Q: What are the two proteins, and how does the starting design sit?

The target, a bacterial DUF2634 domain-containing protein or possibly one domain of it: MDITSFLKTGRFEDLSVGMSYSSFQKRKQFKHSSKWLYDDDNIESGFSIFWKGLEIGFRDEVIYLLSIDPYFKGVTISKKYKINRKLTIEKFVQYLFFADIKWKFVSREEWEHECEIKTEGGVSIIFTFELDGLRISKFSVS

The starting design, a 67-residue minibinder: DEDFQEQIESIIEFFREFQKKTGNPALVVKLLKIIVRILEFLLPENGVEADVEVVKDGDEYEIYLRR

Folding the sequences together gives this model.
Amino acid sequence: MDITSFLKTGRFEDLSVGMSYSSFQKRKQFKHSSKWLYDDDNIESGFSIFWKGLEIGFRDEVIYLLSIDPYFKGVTISKKYKINRKLTIEKFVQYLFFADIKWKFVSREEWEHECEIKTEGGVSIIFTFELDGLRISKFSVS
Amino acid sequence: DEDFQEQIESIIEFFREFQKKTGNPALVVKLLKIIVRILEFLLPENGVEADVEVVKDGDEYEIYLRR
């Protein structure tokens, strides 16, 4: 799963935040994917659909979230730069540079444990401080 | 060049803000090392011949580019 276009645009293929669930359902690619309710006792809390490493979050009958699991096997930038548990923020920034993806650090209110990068596509990458440095925890747009 | 210069300045400014806001000196040092490595990659890749210098003033670090 290559995420270059997602990082540049905030879209996954033709999926985007704000797309209606009814439009999404026309896609046969996801017809076998299960709904995962956020609260079994409250359907209005929304749900996610998972497809490979992609999470598609739905609330109020629209996509409110597209998120990629950085630990899913086969996630790449430029079809060759692999994303995995050992990837450092320095290497990730090098991949963004090689892929010609603009990015910036983003200030957070809770600074102690996390750093955030946002790409030109509006994709947030959260890095968590670990014993041996910063590690990628999440790729998302909402 | 102007876009790149703005990126460098925003990275340095981000570190200044992080340092002021965090209460954890160990995290400041960790992020400082990371930012220095990022700058040392970006400068030559953009054709800029400059060294990244770190100066400690009291309890705070400052990042400078020296040509």

A: It lays two helices against the target. From the first, binder I11, F14 and F18 cover a patch that includes target W103, F105, W111 and F129. From the second, binder I34, I38 and F41 line a target helix running from I89 to F98, and binder R37 forms a salt bridge with target E90. All structures and binding outcomes here are computed, not measured.

Q: Is the F14L+K21I+R37M mutant going to bind the target worse?

A: Yes, far worse, the predictions say, with no reliable placement on the target. In the starting design, F14 nestles among target F105, V106, W111 and C115, K21 lies against W111, and R37 pairs with E90. Losing the aromatic ring or the salt bridge could be costly, but the three replacements cannot be separated.

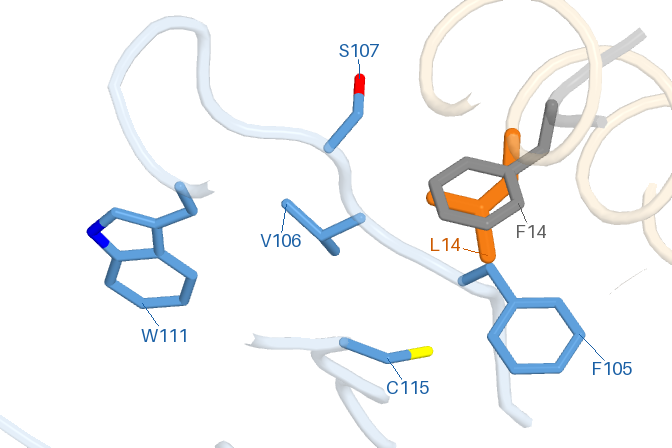
F14L beside target F105, V106, W111 and C115, with the old side chain gray, the new one orange and target residues blue. Throughout, dashed lines are the polar contacts of just the one model drawn; the text follows the consensus of the predictions, so the two can differ.

Q: Would E17T+I34F+I38F disrupt binding?

A: Yes, predicted binding is severely disrupted, leaving no trustworthy pose. Binder E17 hydrogen-bonds to target S107, while I34 and I38 sit against the target helix around E90. Two bulky rings may not fit there, though neither is tested alone.

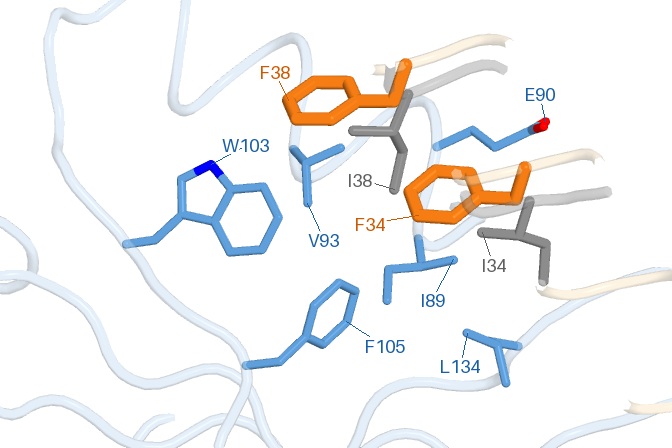
I34F and I38F near target I89, E90, V93 and W103.

Q: Does I34A make this a better binder?

A: Yes, it is predicted to. I34 presses against target I89, E90 and L134, whereas alanine only grazes them, and binder K30 gains contact with target L131. A smaller side chain may let the second helix settle more comfortably. This mutant becomes the working design.

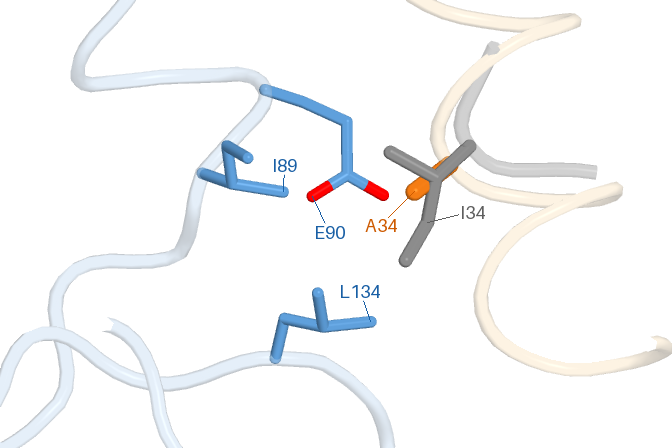
I34A with target I89, E90 and L134.

Q: Is L31D+F41E+L42M going to bind worse?

A: Yes, much worse in the model, which cannot place it with confidence. Binder L31 rests on target F129, F41 lies against Q94, F97 and F98, and L42 just brushes F97. Putting carboxylates against these largely aromatic surfaces is the likely problem, though no one replacement can be blamed.

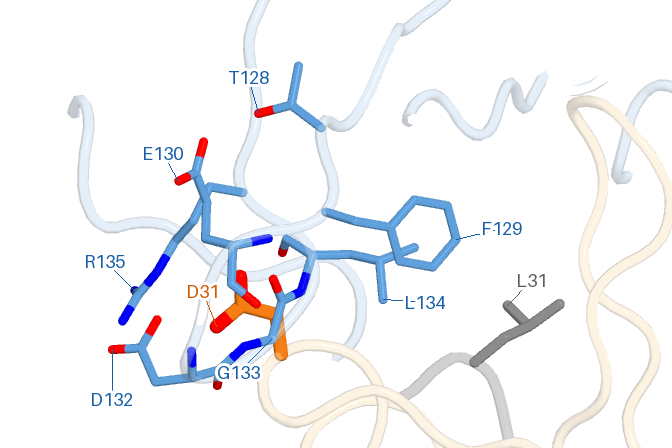
L31D, laid onto the earlier design's pose, near target F129, G133 and L134.

Q: Would S10N+K30I+D57I disrupt binding?

A: No, it enhances predicted binding. Binder S10 has no steady contact, but N10 reaches target K104 and F105 and hydrogen-bonds to the F105 backbone. I30 gives up lysine's L131 contact and its bond to the E130 backbone, lying instead against F129 and G133. Position 57, on a binder strand, stays off the interface.

Elsewhere, binder D3 gains a salt bridge with target K102, and Q7 meets W103 and bonds to its backbone. Better anchoring of the first helix plausibly helps, but the credit is shared. All three replacements join I34A in the working design.

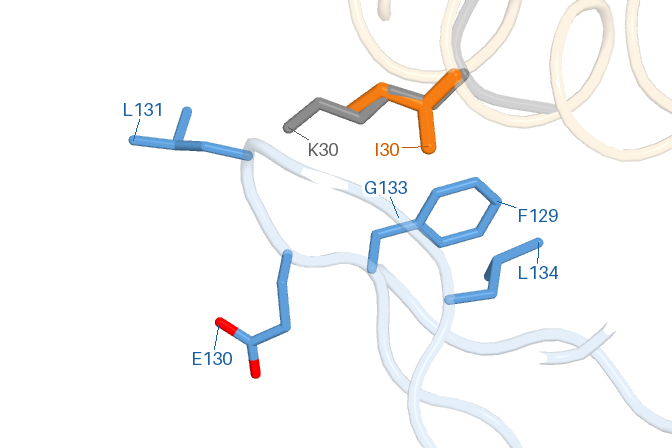
K30I with target F129, E130, L131 and G133.

Q: Does K21R make it a better binder?

A: No, it is predicted to be no different. Lysine and arginine both lie against target W111, and either long, positive side chain suits an aromatic face. The working design keeps lysine.

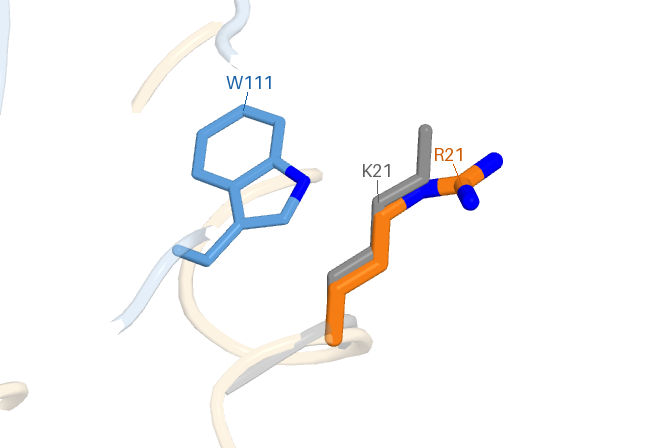
K21R beside target W111.

Q: Is the E17T mutant going to bind worse?

A: No, it is expected to bind about equally. Threonine loses the hydrogen bond to target S107 but still touches W111, so that bond seems dispensable. This also points toward the phenylalanines as the trouble in E17T+I34F+I38F, although the background differs. E17 stays.

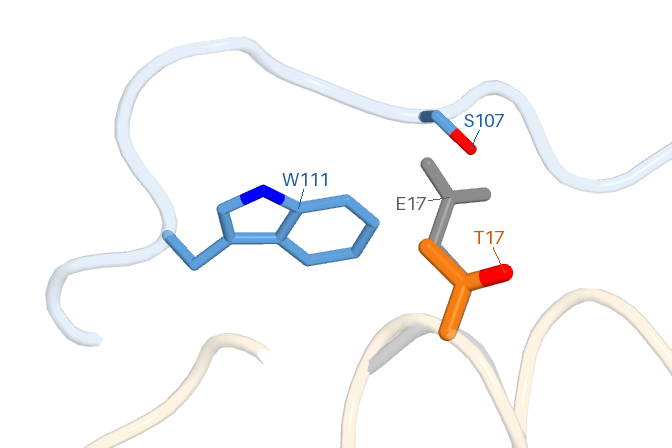
E17T with target S107 and W111.

Q: Would Q19S+K21R+K33R disrupt binding?

A: No, modelled binding looks undisturbed. Binder positions 19 and 33 make no steady target contact before or after, and R21 takes over lysine's place on W111. Nothing is carried forward.

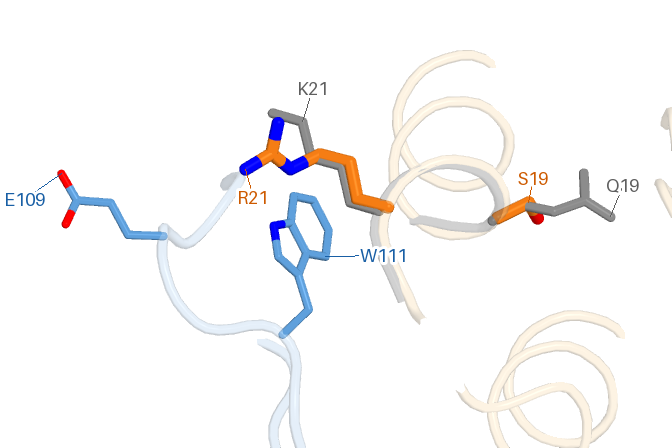
K21R and Q19S with target E109 and W111.

Q: Does K21R+V28T+E45M improve the binder?

A: No, the prediction is much the same. Here R21 adds hydrogen bonds to the backbone of target R108 and E109, without evident benefit. Binder position 28 stays clear of the target, and M45 touches F97 as glutamate does. The working design stands.

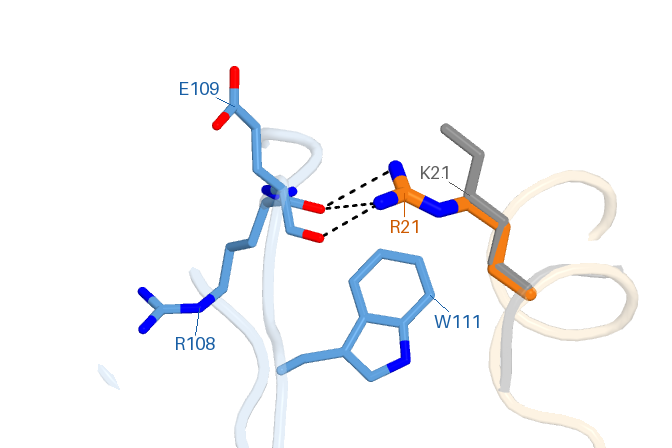
K21R with target R108, E109 and W111.

Q: Is I11D going to bind worse?

A: Yes, far worse by prediction, with no dependable pose. Binder I11 sits against the rings of target W103 and F105. Aspartate would remove that hydrophobic contact and put a charge where it is probably poorly solvated. This time a single replacement accounts for the loss.

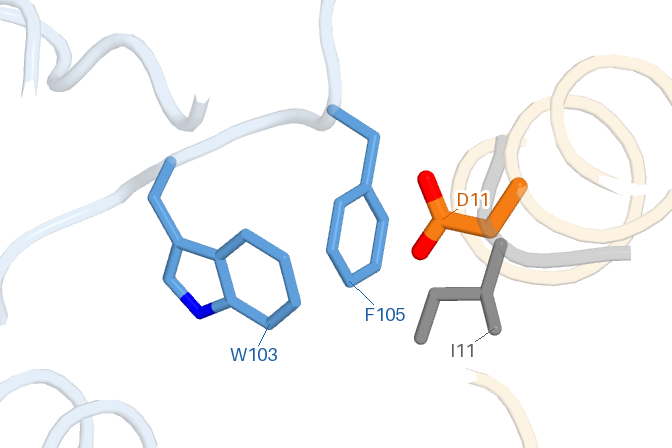
I11D with target W103 and F105.

Q: Would E45M alone disrupt binding?

A: No, computed binding holds steady. Both side chains rest against target F97. This position, at the end of the second helix, is probably exposed enough to accept a charged or a nonpolar residue. Glutamate stays.

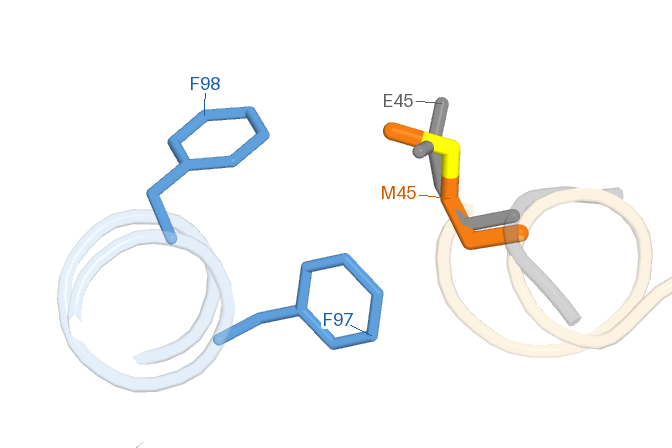
E45M with target F97 and F98.

Q: Does D3E make this a better binder?

A: No, no real difference is predicted. The longer glutamate keeps the salt bridge with target K102 and lies more closely against that residue, but either acid seems to serve. D3 stays.

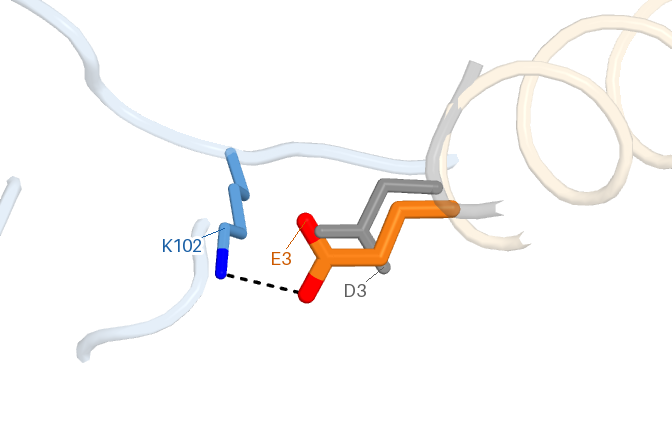
D3E beside target K102.

Q: Is K21R+E45M+E49D going to bind worse?

A: No, about equally, as modelled. R21 and M45 preserve the contacts with target W111 and F97, and binder loop position 49 is away from the target with either acid. None is adopted.

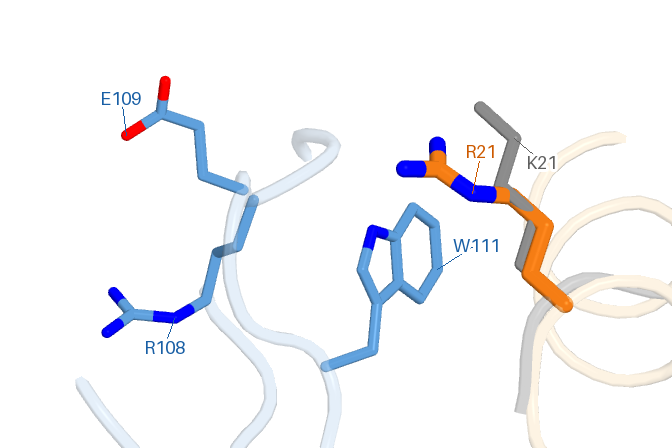
K21R near target R108, E109 and W111.

Q: Would N46V disrupt binding?

A: No, predicted binding is essentially unchanged. Asparagine only skims target F97, while valine sits against it, joined by binder F4 and L42. The contacts do not explain why this extra hydrophobic cover brings no gain. N46 stays.

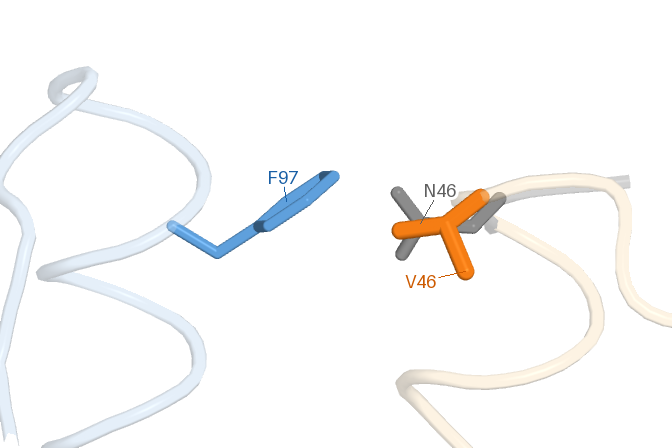
N46V beside target F97.

Q: Does K21G+I30V+I38S make a better binder?

A: No, a worse one, according to the prediction. G21 all but loses target W111. S38 gives up V93 and W103 and scarcely reaches E90, while V30 keeps F129 and G133. Binder L42 gains contact with V93 and F97, and F14 with S107, but this does not compensate. The lost packing at 21 and 38 is the likeliest cause, and glycine may also loosen the helix. The working design is unchanged.

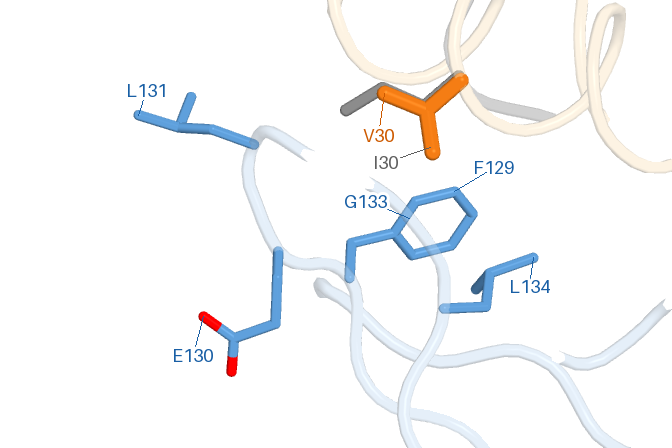
I30V with target F129, E130, L131 and G133.

Q: Is N24K going to bind worse?

A: No, it is predicted to bind about equally. Binder N24, in the loop between the helices, has no steady contact. Lysine hydrogen-bonds to target H113, and binder F14 picks up S107. An exposed bond probably gains little over bonding to water, and N24 stays.

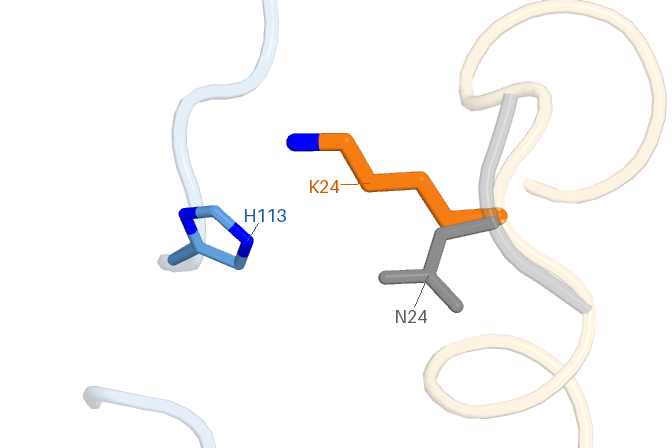
N24K beside target H113.

Q: Which design comes out best overall?

A: The working design with S10N+K30I+I34A+D57I. It is predicted to bind far better than the start, with a confidently modelled interface.

Its sequence: DEDFQEQIENIIEFFREFQKKTGNPALVVILLKAIVRILEFLLPENGVEADVEVVKIGDEYEIYLRR

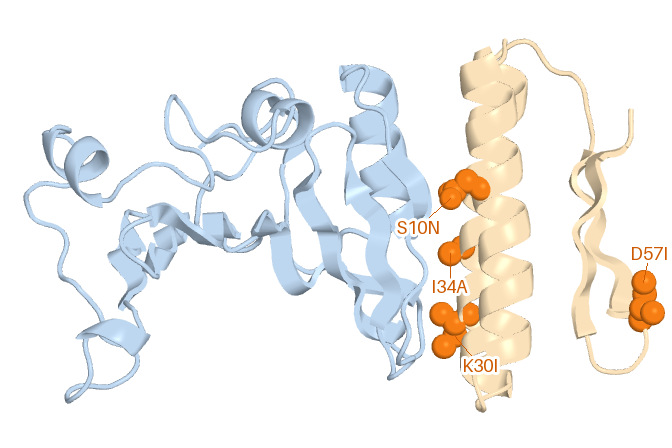
The final complex, with the target pale blue, the binder pale orange and side chains that differ from the start as orange spheres.

Q: What does this target want from a binder?

A: The predictions favor two helices that cover its aromatic residues with hydrophobic side chains. Binder I11, against target W103 and F105, has the clearest support. F14 and F18 around target W111, L31 on F129, I38 on V93 and W103, and F41 on F97 and F98 also appear to carry the interface, though the evidence comes from contacts or combined replacements. Position 34 does better with alanine than with isoleucine.

Around that core, the favored design has asparagine at 10 bonding to the target backbone, isoleucine at 30 against F129, an acid at 3 facing K102, R37 paired with E90, and a long, positive side chain at 21 on W111. Positions 17, 24, 45 and 46 tolerate the replacements tried, and extra contacts at the rim bring no clear predicted gain.

The predictions argue against an acid at 11 and, less directly, against acids at 31 and 41, bulky rings at 34 and 38, trimming 21 and 38 together, and giving up F14, K21 and R37 at once.